Client: The target is a pyridoxamine 5'-phosphate oxidase family protein from Flavobacteriales: MKLTAEIKDSLSTSVLCWLATSSAENIPNVSPKEIFSYFENDSIIVANIASPQTVRNIKQNKNVCISFIDILKQKGFQLKGTAEVIEKSSSEFSKMENILTS

The starting binder is a nanobody, numbered sequentially along its chain: QVQLQESGGGLVQAGGSLRLSCAASGRTLSLRQMGWFRQAPGKEREFVATIFLLLGYTYYTDSVKGRFTISRDNAKNTVYLQMNSLKPDDTAVYYCAATTKGGRIRRKPEYYDYWGQGTQVTVSS

Backbone model:
Amino acid sequence: MKLTAEIKDSLSTSVLCWLATSSAENIPNVSPKEIFSYFENDSIIVANIASPQTVRNIKQNKNVCISFIDILKQKGFQLKGTAEVIEKSSSEFSKMENILTS
Amino acid sequence: QVQLQESGGGLVQAGGSLRLSCAASGRTLSLRQMGWFRQAPGKEREFVATIFLLLGYTYYTDSVKGRFTISRDNAKNTVYLQMNSLKPDDTAVYYCAATTKGGRIRRKPEYYDYWGQGTQVTVSS
Repeated sequence: MKLTAEIKDSLSTSVLCWLATSSAENIPNVSPKEIFSYFENDSIIVANIASPQTVRNIKQNKNVCISFIDILKQKGFQLKGTAEVIEKSSSEFSKMENILTS
Repeated sequence: QVQLQESGGGLVQAGGSLRLSCAASGRTLSLRQMGWFRQAPGKEREFVATIFLLLGYTYYTDSVKGRFTISRDNAKNTVYLQMNSLKPDDTAVYYCAATTKGGRIRRKPEYYDYWGQGTQVTVSS
């Protein structure tokens, strides 16, 4: 997917986003995320803290949905895509961490 | 519209502990992160720690990891900084700060809209 300027702006002003995942048995899971950012024009980085079911689901089924809403503007987005878990040992980890901490 | 009041500073010997408090009042519902900065004489104000107000995620500068703990009490609109194993290099004026910005961990003073008056922490050797 490609992130429009409108989506990027909405992500930058959102308090929470909600990350939906499914197990290999199609059991859904939804958890709130408070640390996130867009990345390039096609990706969202999300810090996964205290949500082990999210990690287990993604490793078995990469299909995810992220939802967020600006209540004051009454405008929301639902972004569907595939997810990958970036482990601390990955060469990509520090880049992702720097984006979330800048 | 938001007022921040620090307390808990003082003089302590190296190795000791202090607990800082920051009470927020006013229109606090828009706040997303609260944190602490410090400024030693002749130096620029530097980031110490921040906490996300809804889910409680925390982030620390490297020099205080394992020694300082930031926490919140939502019922009192108050954020705390527990400072353990204090070193003379921790001597500074500590400022509470708050921002309406979410999503990313905000480490730069420019991102913070509201500031307290500061409280002096002095660590003697």

Where does it sit?

Consultant: Its CDR2 lies against the target's L16, P32, E34, I35 and I49, CDR3 runs past target residues 35–37 and 100–101, and CDR1 touches target V15. All structures here are computed, and each edit's effect is inferred from them rather than measured.

Client: True or false: L55->D with Y59->S would cost the binder some binding.

Consultant: True, a loss is predicted. In CDR2, L55 packs against target L16, P32 and E34, and Y59 against target T101. The variant has no reliable pose. A carboxylate beside E34 may be unwelcome, but this trial cannot separate the edits.

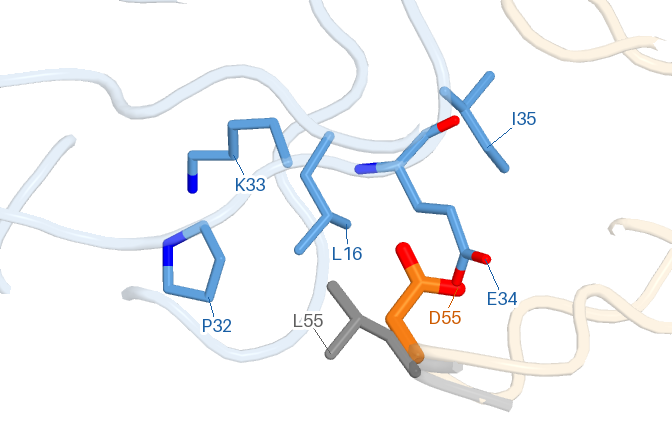
L55->D laid onto the earlier pose near target L16, P32 and E34, with the old side chain gray, the new orange and target residues blue. Here and below, any dashes link polar atoms that lie close in one sampled model; a bond that most other predictions lack is treated as absent in the text.

Client: Say we engineer in L54->V. Gain, loss, or no real change?

Consultant: A predicted gain, making this the incumbent. Valine keeps leucine's packing on target V15 and L16 and its backbone hydrogen bond to E34, and adds packing on E34. The shorter, branched side chain probably fits more snugly.

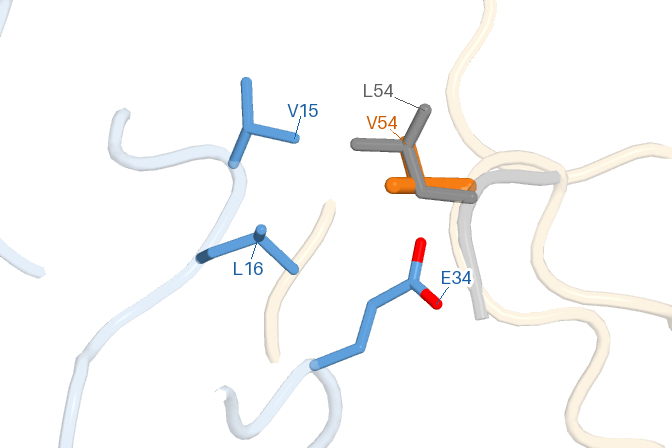
L54->V beside target V15, L16 and E34.

Client: Predict the consequence of R32->M with R104->F.

Consultant: Probably weaker engagement. In CDR1, M32 adds target S14 to arginine's contact with V15. In CDR3, F104 still packs on target S37 and L100 and gains a backbone bond to F36, but trades arginine's hydrogen bond to target S102 for packing. Binder V54 also loses its E34 packing. Neither edit alone can be blamed.

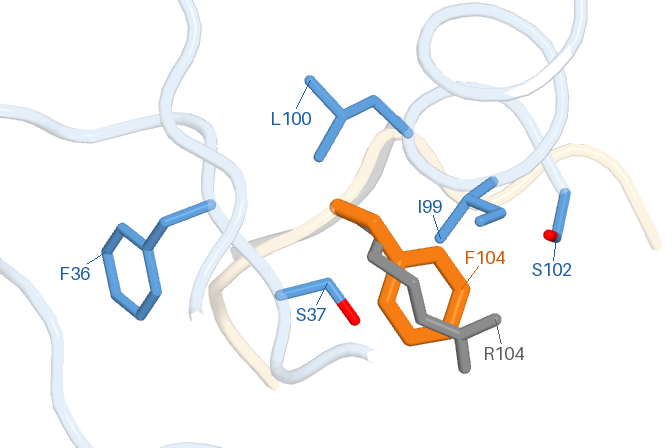
R104->F among target F36, S37, L100 and S102.

Client: After R104->Y alone, does it bind more or less avidly?

Consultant: Less avidly, the model suggests. Tyrosine hydrogen-bonds to target S37 instead of S102. Nearby binder residues gain backbone bonds to target S102, while binder Y59 loses its packing on target T101 and binder R107 its hydrogen bond there. A rigid ring may suit this spot less than a flexible, charged chain.

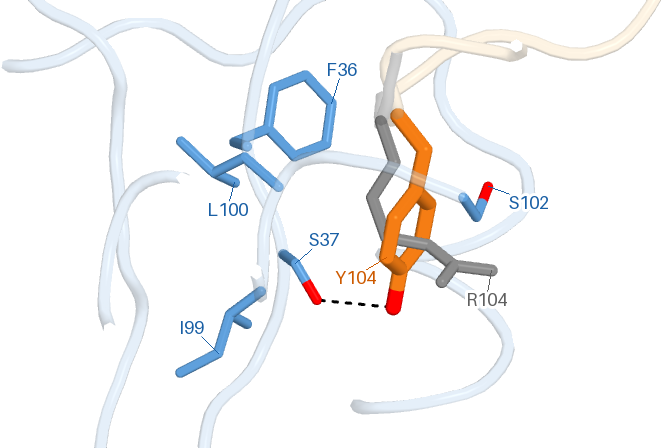
R104->Y among target S37, L100 and S102.

Client: True or false: R32->W with Y59->Q would cost binding.

Consultant: True, by prediction. W32 packs on target V15 as arginine does, but Q59 gives up tyrosine's contact with target T101. CDR3 gains hydrogen bonds to target S37 and S102 while losing the one to T101. The cause is not isolated.

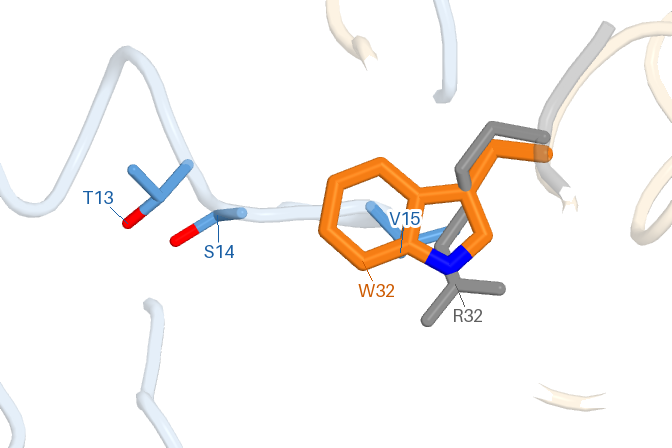
R32->W near target T13, S14 and V15.

Client: Say we introduce V54->S and G56->M. Gain, loss, or neither?

Consultant: A computed loss. Serine keeps the backbone bond to target E34 but loses valine's packing on V15, L16 and E34. Residue 56 only grazes E34 either way, so the missing nonpolar contact at 54 is the likelier cause.

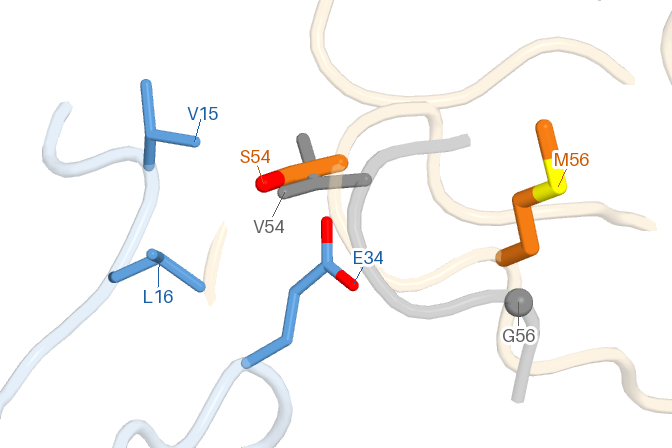
V54->S and G56->M near target V15, L16 and E34.

Client: What do you predict for G102->T with R106->F?

Consultant: Probably much stronger engagement, and this becomes the incumbent. Neither CDR3 position has a steady contact beforehand. Binder T102 now hydrogen-bonds to the backbone of target S12 and S14 and packs on S14 and V15, which suits a side chain with both a hydroxyl and a methyl. F106 packs on target S102. Binder I105 and R107 gain backbone bonds to that serine, and R104 bonds to target S37, though some packing on T101 and S37 goes. The edits share the credit.

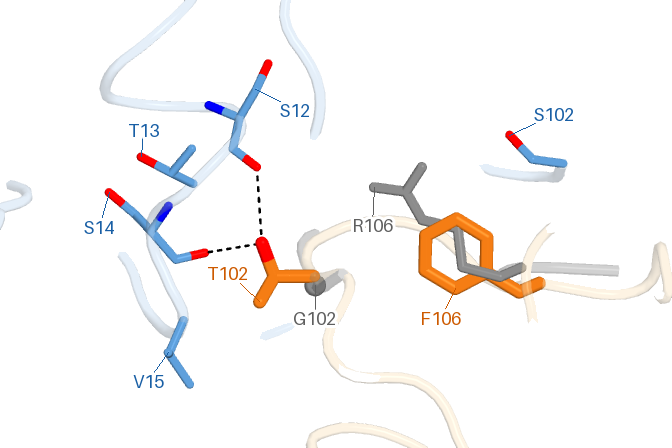
G102->T and R106->F with target S12, S14, V15 and S102.

Client: After F52->V with Y57->L, more or less avid?

Consultant: Far less avid, in the prediction. In CDR2, V52 still touches target E34 and I35, but L57 keeps only I49 from tyrosine's contacts with E34, I35 and I49. Binder T102 also loses its hold on target S12 and S14. Shrinking both aromatics may loosen the whole fit.

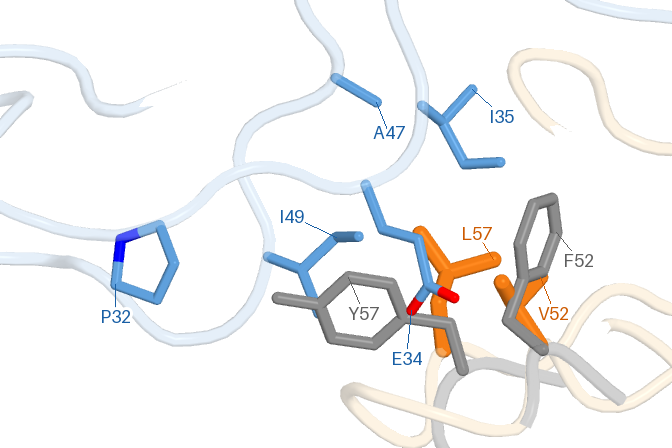
F52->V and Y57->L against target E34, I35 and I49.

Client: True or false: G56->S with Y59->V would cost binding.

Consultant: False; predicted binding is retained, and the incumbent stays. Serine, like glycine, only brushes target E34. Valine drops the contact Y59 now makes with target I35, which therefore seems dispensable here.

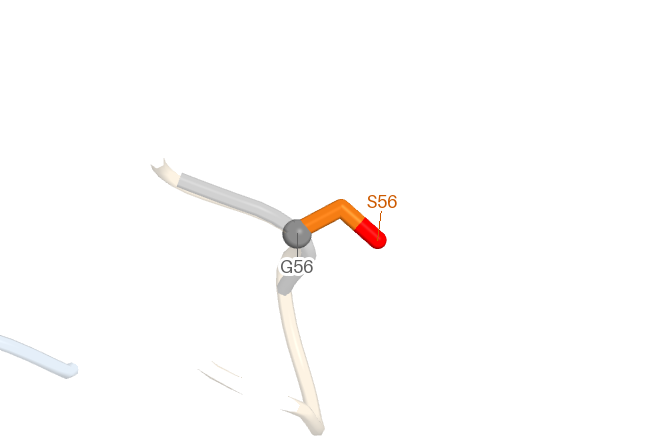
G56->S, with no target residue close enough to be drawn.

Client: Say we pair F52->V with Y59->L. Gain, loss, or no real change?

Consultant: A large predicted loss. V52 keeps phenylalanine's partners, target E34 and I35, while L59 leaves I35 and hardly reaches target T101. Binder R104 loses its bond to target S37. Since valine at 59 is tolerated and both F52->V trials fare badly, I suspect the missing ring at 52, though its contacts do not show why.

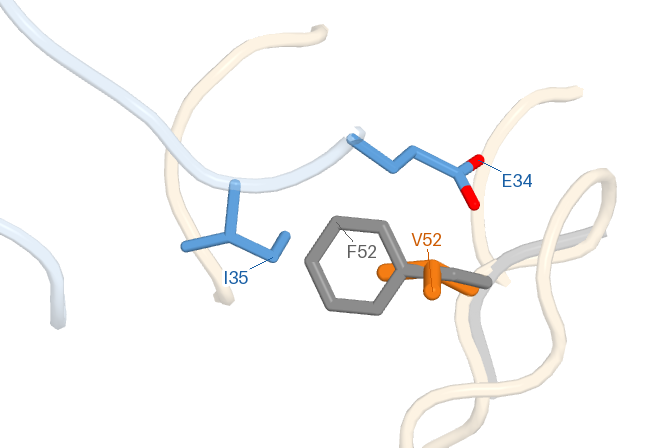
F52->V against target E34 and I35.

Client: Predict the consequence of R104->K.

Consultant: Probably no change in engagement, so arginine stays. Lysine keeps the packing on target L100 and hydrogen-bonds to the backbone of I99 instead of to S37. Either long, positive side chain seems able to find a partner.

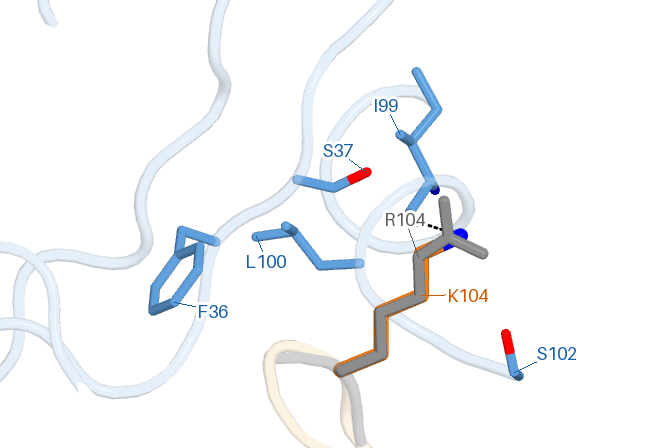
R104->K near target S37, I99 and L100.

Client: After L53->K with G103->V, more or less avid?

Consultant: Much less avid, as modelled. Binder L53 only skims target E34, whereas G103 makes a backbone-to-backbone hydrogen bond with target F36. No dependable pose emerges for the variant. That close approach may leave no room for a side chain at 103, though the lysine could contribute.

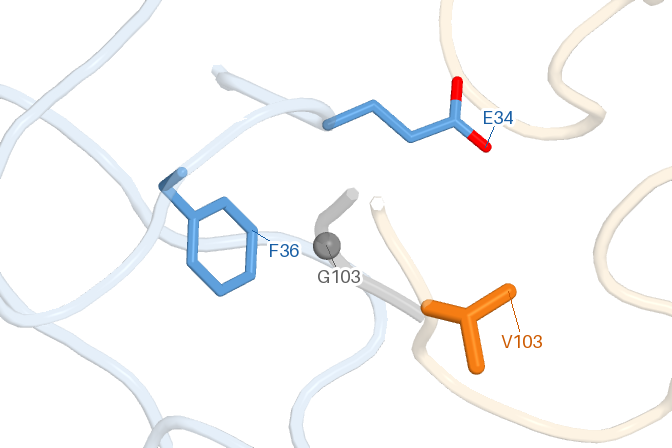
G103->V laid onto the earlier pose beside target E34 and F36.

Client: True or false: L55->G would cost binding.

Consultant: True, and the predicted loss is large. Glycine keeps the backbone bond to target E34 but gives up leucine's packing on L16, P32, K33 and E34. Binder V54 also loses its contacts with L16 and E34. The leucine side chain appears to anchor this stretch of CDR2.

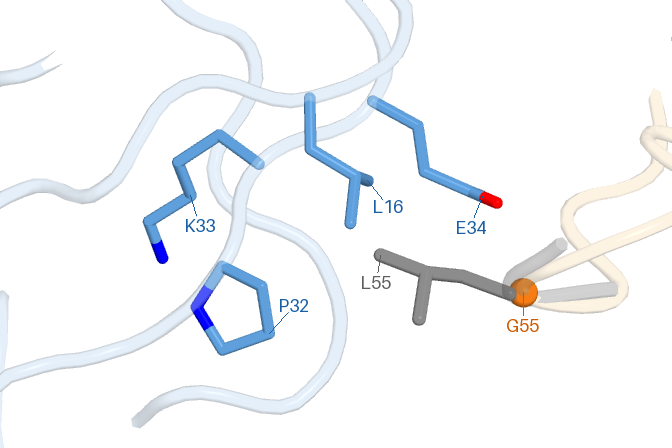
L55->G beside target L16, P32, K33 and E34.

Client: Say we make L55->Y and I105->L. Gain, loss, or neither?

Consultant: A large computed loss. Besides altering that anchor, this replaces I105, which packs on target I35 and makes backbone bonds to target L100 and S102. The variant cannot be placed with confidence. Tyrosine may be too bulky, or leucine the wrong shape.

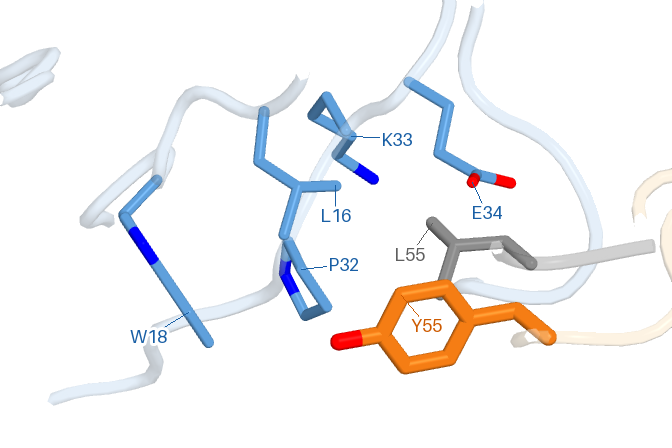
L55->Y near target L16, W18, P32 and E34.

Client: Predict the consequence of V54->L.

Consultant: Probably weaker engagement. Restoring leucine keeps target L16 and the backbone bond to E34, and picks up V15, but loses the packing on E34. Valine's advantage thus holds with the altered CDR3 too.

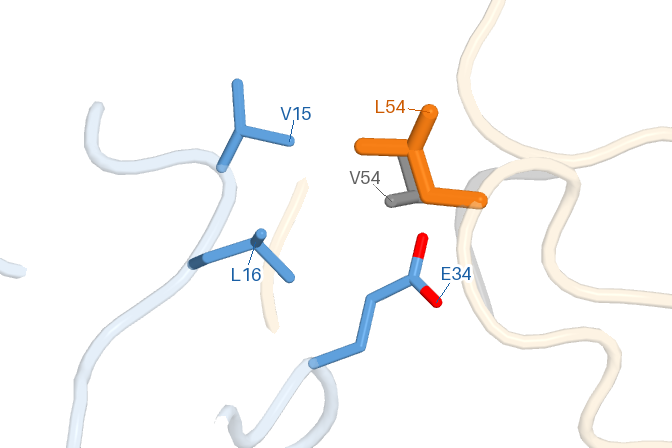
V54->L beside target V15, L16 and E34.

Client: After G103->I with I105->F, more or less avid?

Consultant: Far less avid, the prediction says. The original residues form backbone bonds with target F36, L100 and S102, and the variant finds no trustworthy pose. Added bulk plausibly pushes the backbones apart, although neither edit is tested alone.

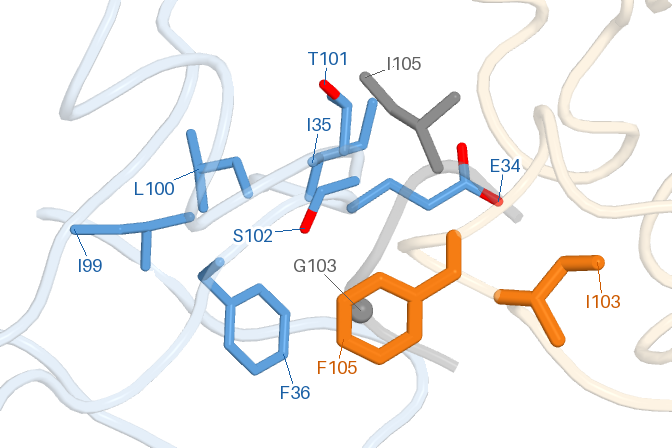
G103->I and I105->F near target I35, F36, L100 and S102.

Client: True or false: R32->W with Y57->P would cost binding.

Consultant: False; it is predicted to gain binding and becomes the incumbent. W32 keeps the contact with target V15. P57 lets go of target E34 but holds I35 and I49, and binder R104 regains packing on target S37. Proline may stiffen CDR2 helpfully, but the contacts don't settle which edit matters, and R32->W also appears in a losing pair.

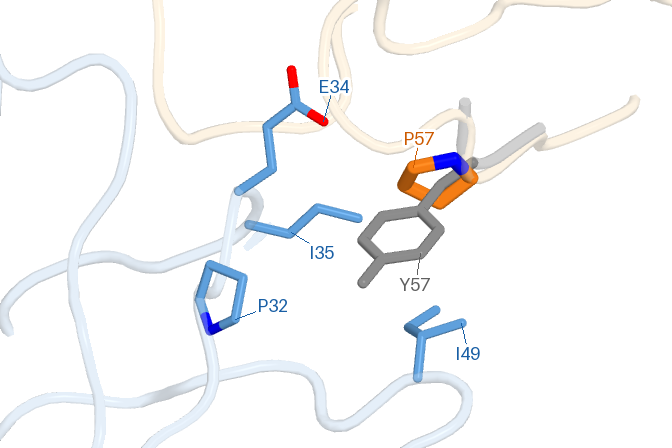
Y57->P near target E34, I35 and I49.

Client: Which design comes out best overall?

Consultant: That one, carrying R32->W, L54->V, Y57->P, G102->T and R106->F. Its modelled interface is confident, and its predicted binding is far better than at the start: QVQLQESGGGLVQAGGSLRLSCAASGRTLSLWQMGWFRQAPGKEREFVATIFLVLGPTYYTDSVKGRFTISRDNAKNTVYLQMNSLKPDDTAVYYCAATTKTGRIFRKPEYYDYWGQGTQVTVSS

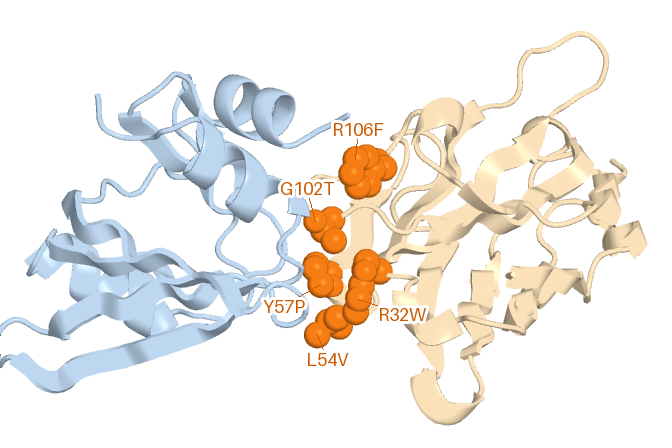
The final complex, target pale blue and binder pale orange, with side chains that differ from the start as orange spheres.

Client: So what does this target want from a binder?

Consultant: The predictions favor well-fitted nonpolar side chains in CDR2: leucine at 55 against target L16 and residues 32–34, valine at 54, and probably phenylalanine at 52 over target E34 and I35. Proline at 57, touching target I35 and I49, does well when paired with tryptophan at 32. Positions 56 and 59 seem to contribute less.

In CDR3, they favor close backbone pairing with target F36, L100 and S102, keeping binder G103 and I105. Threonine at 102, reaching the target's S12 and S14 backbone, succeeds together with phenylalanine at 106. Position 104 takes arginine or lysine.

They disfavor glycine at 55, leucine at 54 and tyrosine at 104. On the weaker evidence of paired edits, avoid aspartate or tyrosine at 55, serine at 54, valine at 52, and added bulk at 103 or 105.